A binder at this site on phosphoadenosine 5'-phosphosulfate reductase from Actinomycetota faces two chemical demands: pairing with the hydrogen-bonding groups of β-strand backbone, and covering hydrophobic side chains that lie among charged ones.

Target sequence: MADAVLPALVADQLPDVDVLFLETGYHFPETHDTRREVAENLRVNIVDVLPEQTIAQQEVARGKDLFARNPAQYCQLRKMDPLKKALSGYEVWFTGVRRDEAPTRTNTPLVTWDEAHGLVKVNPMAAWSLDALVSYTEEHIIPVNPLMSRGFLSIGCVPCTRPVAVGEDPRAGHWAGFDKTECGIHI

Starting minibinder, 69 residues: MEVIIPKSLREYLFEYFPEEDDDDDEEDEKILLLKFLLNFFEKISKISEKDYEQVIEFVKEMIKRFKKQ

Folding the sequences together gives this model.
Amino acid sequence: MADAVLPALVADQLPDVDVLFLETGYHFPETHDTRREVAENLRVNIVDVLPEQTIAQQEVARGKDLFARNPAQYCQLRKMDPLKKALSGYEVWFTGVRRDEAPTRTNTPLVTWDEAHGLVKVNPMAAWSLDALVSYTEEHIIPVNPLMSRGFLSIGCVPCTRPVAVGEDPRAGHWAGFDKTECGIHI
Amino acid sequence: MEVIIPKSLREYLFEYFPEEDDDDDEEDEKILLLKFLLNFFEKISKISEKDYEQVIEFVKEMIKRFKKQ
Repeated sequence: MADAVLPALVADQLPDVDVLFLETGYHFPETHDTRREVAENLRVNIVDVLPEQTIAQQEVARGKDLFARNPAQYCQLRKMDPLKKALSGYEVWFTGVRRDEAPTRTNTPLVTWDEAHGLVKVNPMAAWSLDALVSYTEEHIIPVNPLMSRGFLSIGCVPCTRPVAVGEDPRAGHWAGFDKTECGIHI
Repeated sequence: MEVIIPKSLREYLFEYFPEEDDDDDEEDEKILLLKFLLNFFEKISKISEKDYEQVIEFVKEMIKRFKKQ
């Protein structure tokens, strides 16, 4: 859904929080447009979180199209490792995880101690339905990634995302052509 | 997009909510964090009473853990 709902929800109460944008190098242009709108419309600081290697460096080290050949390693290098480094030393991490996003998220608590990163993880939207997201977005005029209106119900990086057909699992468009239904960021 | 509090919670609250932080100089910073969480969830209008109670229980559990450290 809209990537901006979580930042907006938190920024409504907490000025000048950091919003971590995981710059994988493989985002849709529309995702960068949403990033810009968040930076312009919300009282937040966008922090680009970069992988250790550029795409070119990674291709030299690991070959082209790592996302297709080894999606788990792609996710580790471009998302999980950079995020872990960026979270180091912080005390509170808010995520947009919702219980109804996937079967693996059904038991997501509102707040937990995240052992993997050593901090308090807060999931303020865990109990939210899609209808609640839509209502909040409309009520508060939240920036929406325009790909959502074009059938993209779970938006990841370009090589991992396709529009979801009517009646499909919303996460089916993320990791299309692979058995994985979610990235390891929010196991 | 992920959201974080960009500095220590004490520094953040002092900078942005100084009236609320006036009497907290003696509190452990981890306890301050847990009080912050209770206030945050109290203001979220879409939280059921059951979920709010779960937050309270988490805070109580973490306060006990901090006392053991």

The starting design ran its N-terminal strand between the target's Asp18–Leu20 and Val92–Phe94 segments, while three helices covered the surface around target Leu14, Leu110 and Trp113. Each round applied one or more substitutions to the incumbent, the best binder so far. All structures and outcomes here were computed, and none was confirmed by experiment.

## Round 1: position 46

Predicted affinity after changing lysine 46 to serine stood level with that of the incumbent, which was kept. Neither side chain made a lasting contact with the target from this binder loop, so there was probably little to lose.

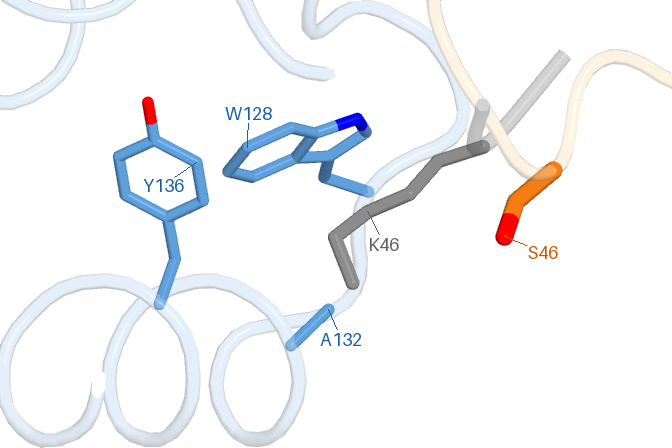
Lysine 46 to serine near target Trp128, Ala132 and Tyr136, with the old side chain gray, the new one orange and target residues blue. Here and below, any dashes link polar atoms that lie close in one sampled model; only those that persist from model to model count as bonds in the text.

## Round 2: positions 2, 3, 5 and 6

Four substitutions, glutamate 2 to serine, valine 3 to phenylalanine, isoleucine 5 to alanine and proline 6 to isoleucine, together made predicted binding stronger, and this design became the incumbent.

The binder's strand slid by one residue. Phe3 took over Glu2's backbone hydrogen bonding with target Leu20 and rested against target Leu22, Leu83, Trp93 and Thr95, leaving Ser2 only glancing contacts. Binder Ile4 moved into Val3's former place by target Leu6 and Pro7. Ala5 paired with the backbone of target Asp18, and Ile6 with target Glu91 and Val92, using an amide hydrogen that proline lacks. Binder Met1 also paired with target Leu22. The new register plausibly improved both pairing and burial, but no single substitution could be credited.

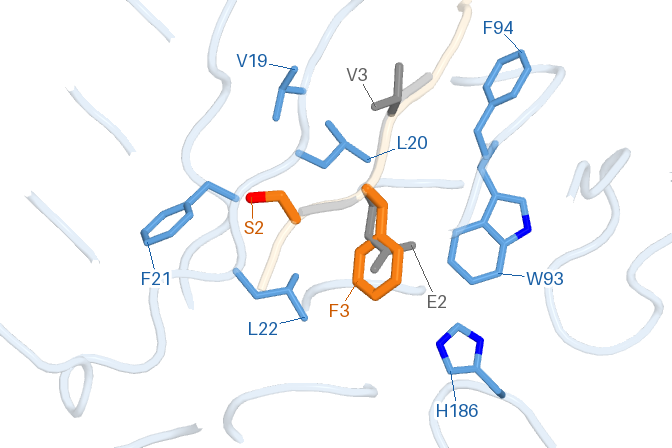
Valine 3 to phenylalanine and glutamate 2 to serine, with target Leu20, Leu22, Trp93 and His186.

## Round 3: position 3

In the model, phenylalanine 3 to leucine appeared to compromise binding and was dropped. Leucine kept the backbone bond to target Leu20 and touched the same neighbours, including target Leu83 and Trp93, although binder Met1 lost its pairing with target Leu22. The smaller side chain may have filled this hydrophobic pocket less completely than a flat ring.

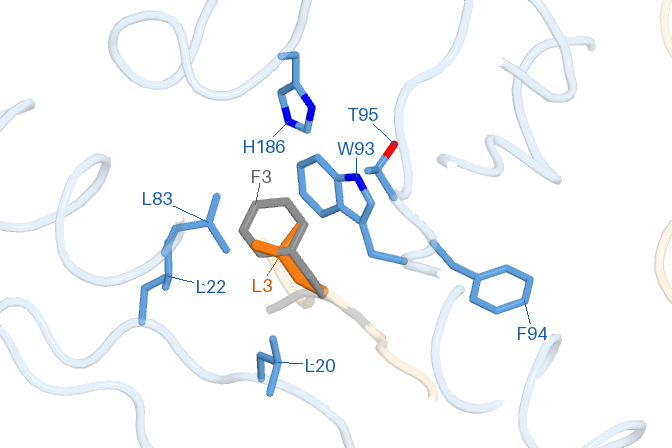
Phenylalanine 3 to leucine among target Leu20, Leu22, Leu83, Trp93 and Thr95.

## Round 4: positions 1, 9, 41 and 45

Combining methionine 1 to isoleucine, leucine 9 to lysine, phenylalanine 41 to alanine and serine 45 to asparagine lowered computed affinity, so the incumbent stayed. Binder Ile1 bonded to target Asp3 instead of Leu22, Lys9 gave up target Glu91 and Val92, and Asn45 made no stable contact. Ala41 lost the ring's hold on target Leu110, Val111, Val122 and Pro124. Uncovering that nonpolar patch was a likely cost, though it was not tested separately.

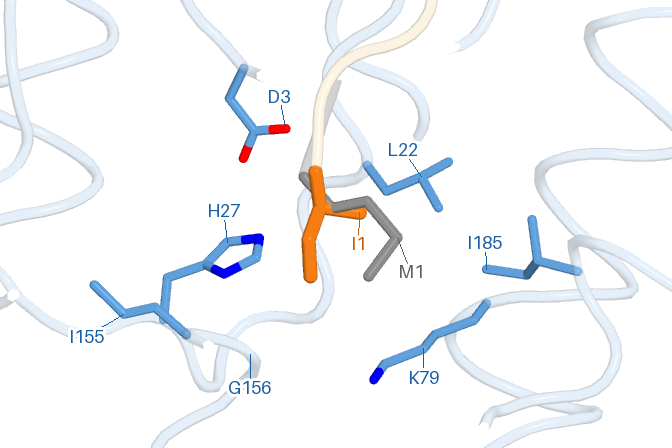
Methionine 1 to isoleucine near target Asp3, Leu22 and Ile185.

## Round 5: positions 1, 10, 54 and 58

With methionine 1 to glutamine, arginine 10 to lysine, glutamine 54 to methionine and phenylalanine 58 to histidine, modelled affinity fell below the incumbent's, and the set was discarded. Binder Gln1 kept its backbone pairing, and position 10 had hardly touched the target. The clearer losses were in the third helix. Met54 could not replace glutamine's hydrogen bonds to the backbone of target Leu110 and Val111. The more polar His58 only grazed the target, whereas phenylalanine had covered target Val111, Thr112 and Val120.

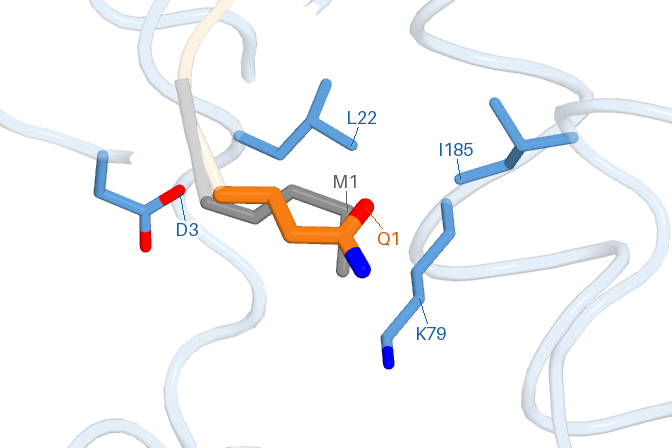
Methionine 1 to glutamine near target Asp3, Leu22 and Ile185.

## Round 6: position 58

On this prediction, phenylalanine 58 to proline weakened binding, and it was not kept. Proline merely brushed target Val111, abandoning target Thr112 and Val120. It may also have strained the binder's helix, but lost hydrophobic cover would explain both this result and the one involving histidine.

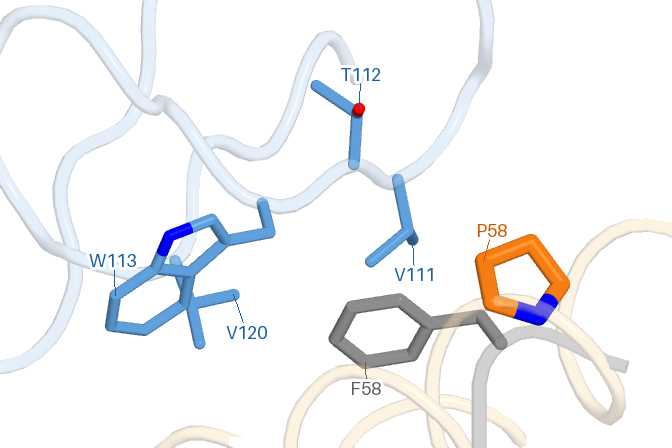
Phenylalanine 58 to proline facing target Val111, Thr112, Trp113 and Val120.

## Round 7: positions 8, 54, 58 and 65

Serine 8 to threonine, glutamine 54 to phenylalanine, phenylalanine 58 to glutamine and arginine 65 to tyrosine appeared to compromise predicted binding severely, leaving the incumbent in place. Binder Thr8, like serine, only skimmed target Glu91. Phe54 still touched target Pro109 but lacked glutamine's hydrogen bonds, and Gln58 reached only target Val111. Tyr65 stayed against target Trp113 while forfeiting the salt bridge to target Glu115. These losses along one binder helix may have added up.

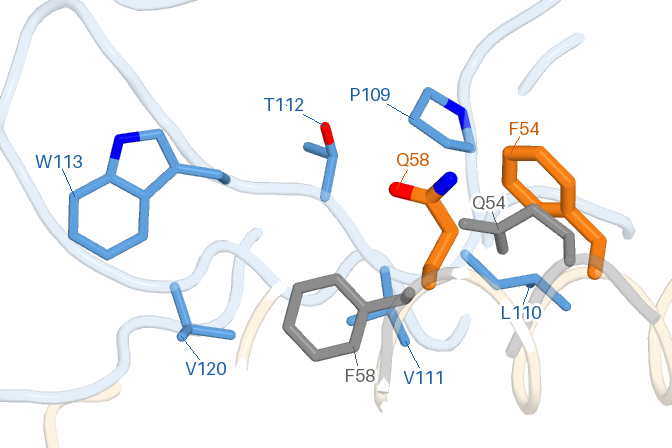
Phenylalanine 58 to glutamine and glutamine 54 to phenylalanine, with target Pro109, Leu110, Val111 and Val120.

## Round 8: position 51

The substitution of aspartate 51 to tryptophan boosted computed affinity and was carried forward into a new incumbent. Its own contacts did not explain the gain: aspartate had formed a salt bridge with target Arg99 and leaned on target Leu110, which tryptophan only grazed. The effect may have been indirect, since binder Ala5 gained contact with target Trp93 and binder Lys7 paired with the backbone of target Glu91. In this design, binder Glu49 bridged to target Arg99.

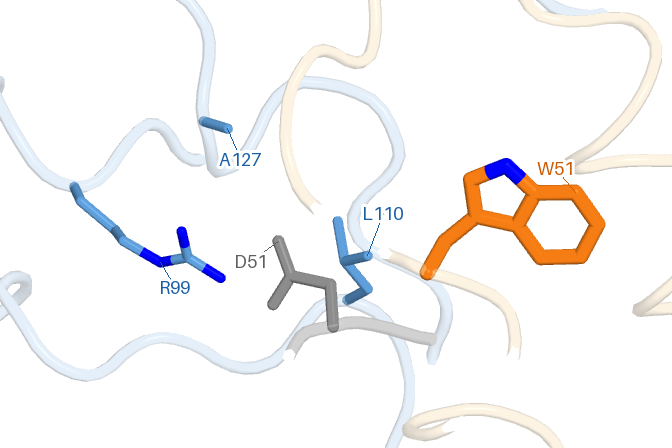
Aspartate 51 to tryptophan near target Arg99, Leu110 and Ala127.

## Round 9: positions 36, 43, 47 and 58

Predicted affinity after phenylalanine 36 to leucine, lysine 43 to aspartate, isoleucine 47 to proline and phenylalanine 58 to serine stood far below that of the incumbent, which remained. Binder Asp43 added a hydrogen bond to target Gln13, but the other three all shed contacts. Leu36 no longer reached target Phe94, Pro47 left target Leu110, and Ser58 retained only target Val111. The new polar bond presumably could not repay so much lost burial.

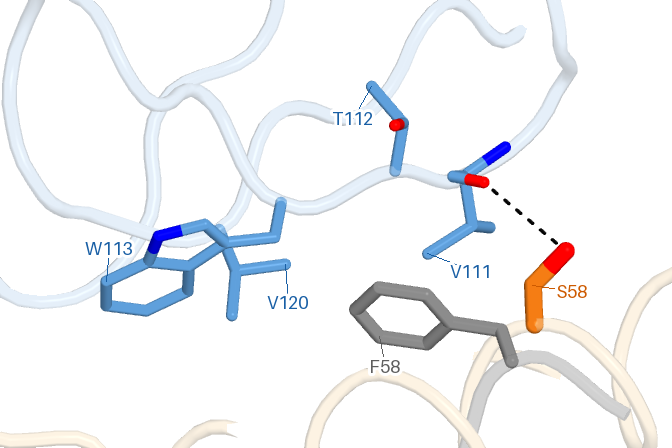
Phenylalanine 58 to serine facing target Val111, Thr112, Trp113 and Val120.

## Round 10: position 7

Changing lysine 7 to arginine made predicted binding essentially no different, and lysine stayed. Arginine preserved the backbone pairing with target Glu91 and added a salt bridge to target Asp18 and a hydrogen bond to target Tyr90. Such bonds compete with water, which may be why they brought no clear benefit.

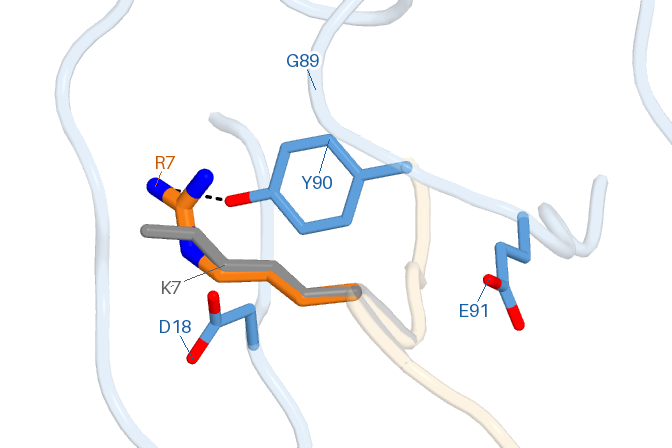
Lysine 7 to arginine beside target Asp18, Tyr90 and Glu91.

## Round 11: position 45

In the model, serine 45 to methionine appeared to damage binding heavily and was set aside. Serine had made no persistent contact, whereas methionine reached target Leu110. Next door, binder Lys46 lost target Trp128 and Tyr136. The larger side chain may have rearranged the loop, though the contacts hardly accounted for so large a drop.

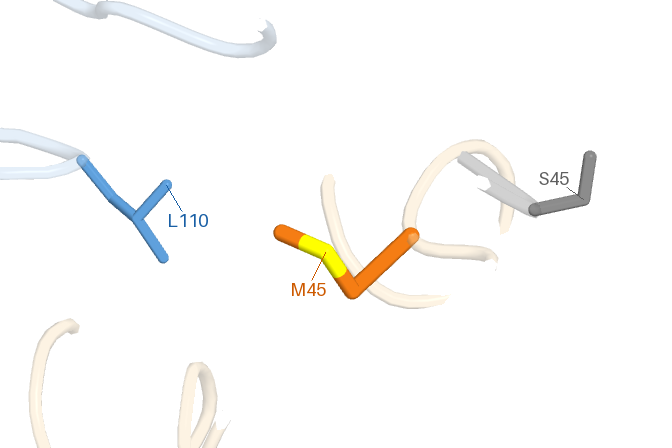
Serine 45 to methionine near target Leu110, with the old binder laid onto the new pose.

## Round 12: positions 1, 2, 5 and 44

Methionine 1 to glutamine, serine 2 to methionine, alanine 5 to leucine and isoleucine 44 to methionine together left computed affinity about unchanged, so the incumbent held. Binder Met2 settled against target Pro7, Val19, Phe21, Arg35 and Val38, Leu5 added target Leu87, and Met44 kept isoleucine's contact with target Leu9. Gln1 retained backbone pairing with target Leu22 but lost methionine's hydrophobic contacts with target Leu22 and Ile185. Gains and losses may have cancelled.

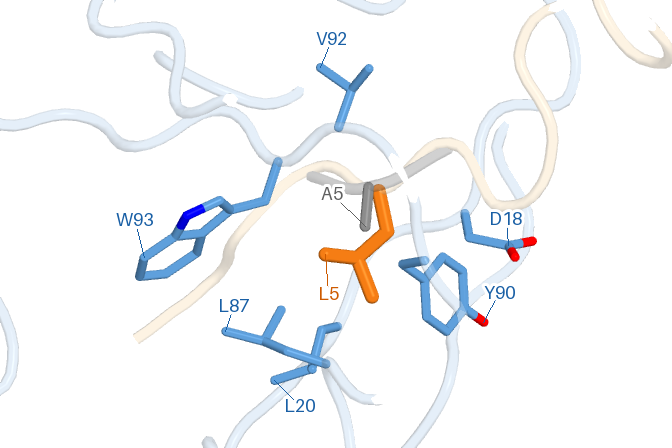
Alanine 5 to leucine among target Leu20, Leu87, Tyr90 and Trp93.

## Round 13: positions 1, 2, 3 and 40

With methionine 1 to arginine, serine 2 to lysine, phenylalanine 3 to leucine and phenylalanine 40 to leucine, predicted affinity dropped far below the incumbent's, and the set was dropped. The model could not place this binder reliably, so its contacts were unknown. It had lost the ring at position 3 and another that covered target Val10, Leu14, Phe94 and Pro124, while gaining two charges beside a hydrophobic pocket. Any of these could have contributed.

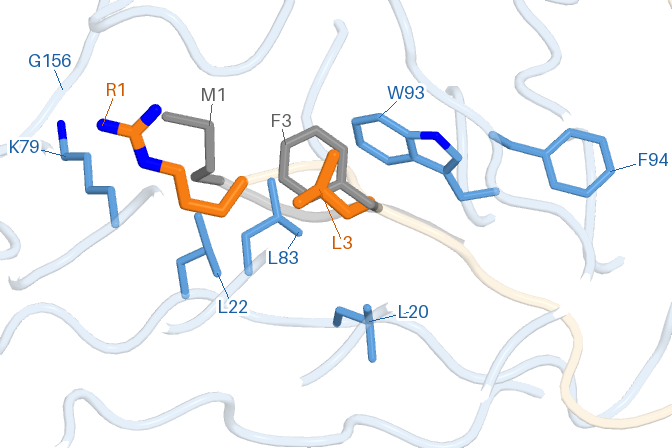
Phenylalanine 3 to leucine and methionine 1 to arginine, with target Leu22, Lys79, Leu83 and Trp93.

## Round 14: positions 1, 3, 33 and 65

On this prediction, methionine 1 to asparagine, phenylalanine 3 to tyrosine, leucine 33 to isoleucine and arginine 65 to alanine made binding much weaker, and none was kept. Binder Ile33 still touched target Val120. Tyr3 kept most of phenylalanine's neighbours but brought a hydroxyl to a largely nonpolar pocket, and both it and Asn1 lost target Ile185. Ala65 gave up target Trp113 and the salt bridge to target Glu115, and binder Phe66 also left Trp113. The cost could not be assigned to one change.

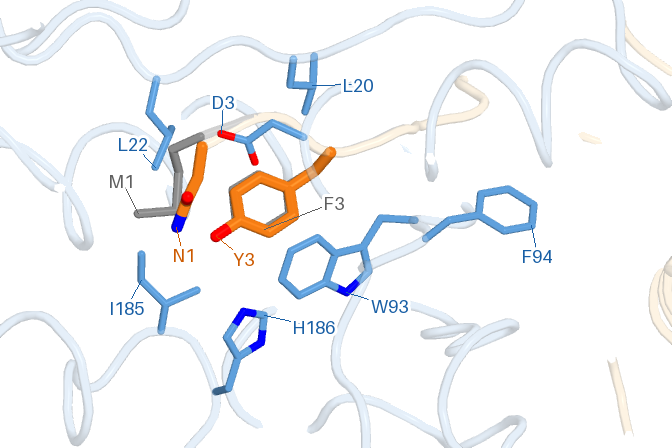
Phenylalanine 3 to tyrosine and methionine 1 to asparagine, with target Leu22, Trp93, Ile185 and His186.

## Round 15: position 4

Isoleucine 4 to valine appeared neutral in the model, and isoleucine was retained. Valine kept the backbone bonding with target Phe94 and the contacts with target Leu6, Pro7, Val10 and Val17, losing only target Val19. Both side chains are β-branched and suit a strand, so one methyl group seemed dispensable.

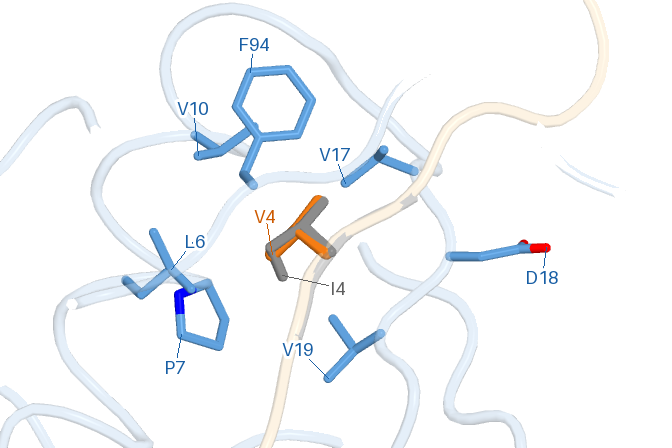
Isoleucine 4 to valine among target Leu6, Pro7, Val10, Val17, Val19 and Phe94.

## The final design and the target's preferences

The best design came from round 8 and combined the four substitutions of round 2 with aspartate 51 to tryptophan. Its interface was modelled with confidence, and its predicted binding was far stronger than that of the starting design.

Final sequence: MSFIAIKSLREYLFEYFPEEDDDDDEEDEKILLLKFLLNFFEKISKISEKWYEQVIEFVKEMIKRFKKQ

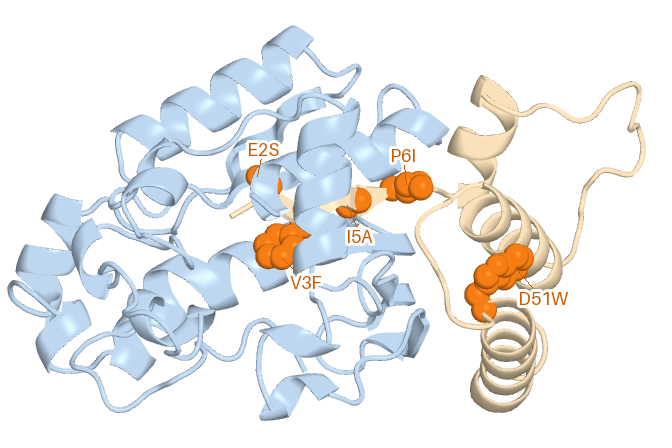
The final complex, with the target pale blue, the binder pale orange and side chains that differ from the start as orange spheres.

The predictions favored an N-terminal binder strand paired with the backbones of target Asp18–Leu22 and Glu91–Phe94. Within it, they preferred phenylalanine at position 3, in the pocket by target Leu83 and Trp93, and accepted isoleucine or valine at position 4. On the helices they favored binder Phe58 over target Val111 and Val120; every design that replaced it fared worse. Binder Phe36, Phe40 and Phe41 covered more hydrophobic surface, while Gln54 touched target Leu110 and Arg65 bridged to target Glu115, but these five were altered only in combinations. Tryptophan was preferred to aspartate at binder position 51 for unclear reasons.

The predictions argued against shrinking the interface rings or making them polar, and against methionine at binder position 45. Extra polar bonds from binder position 7 offered no evident gain.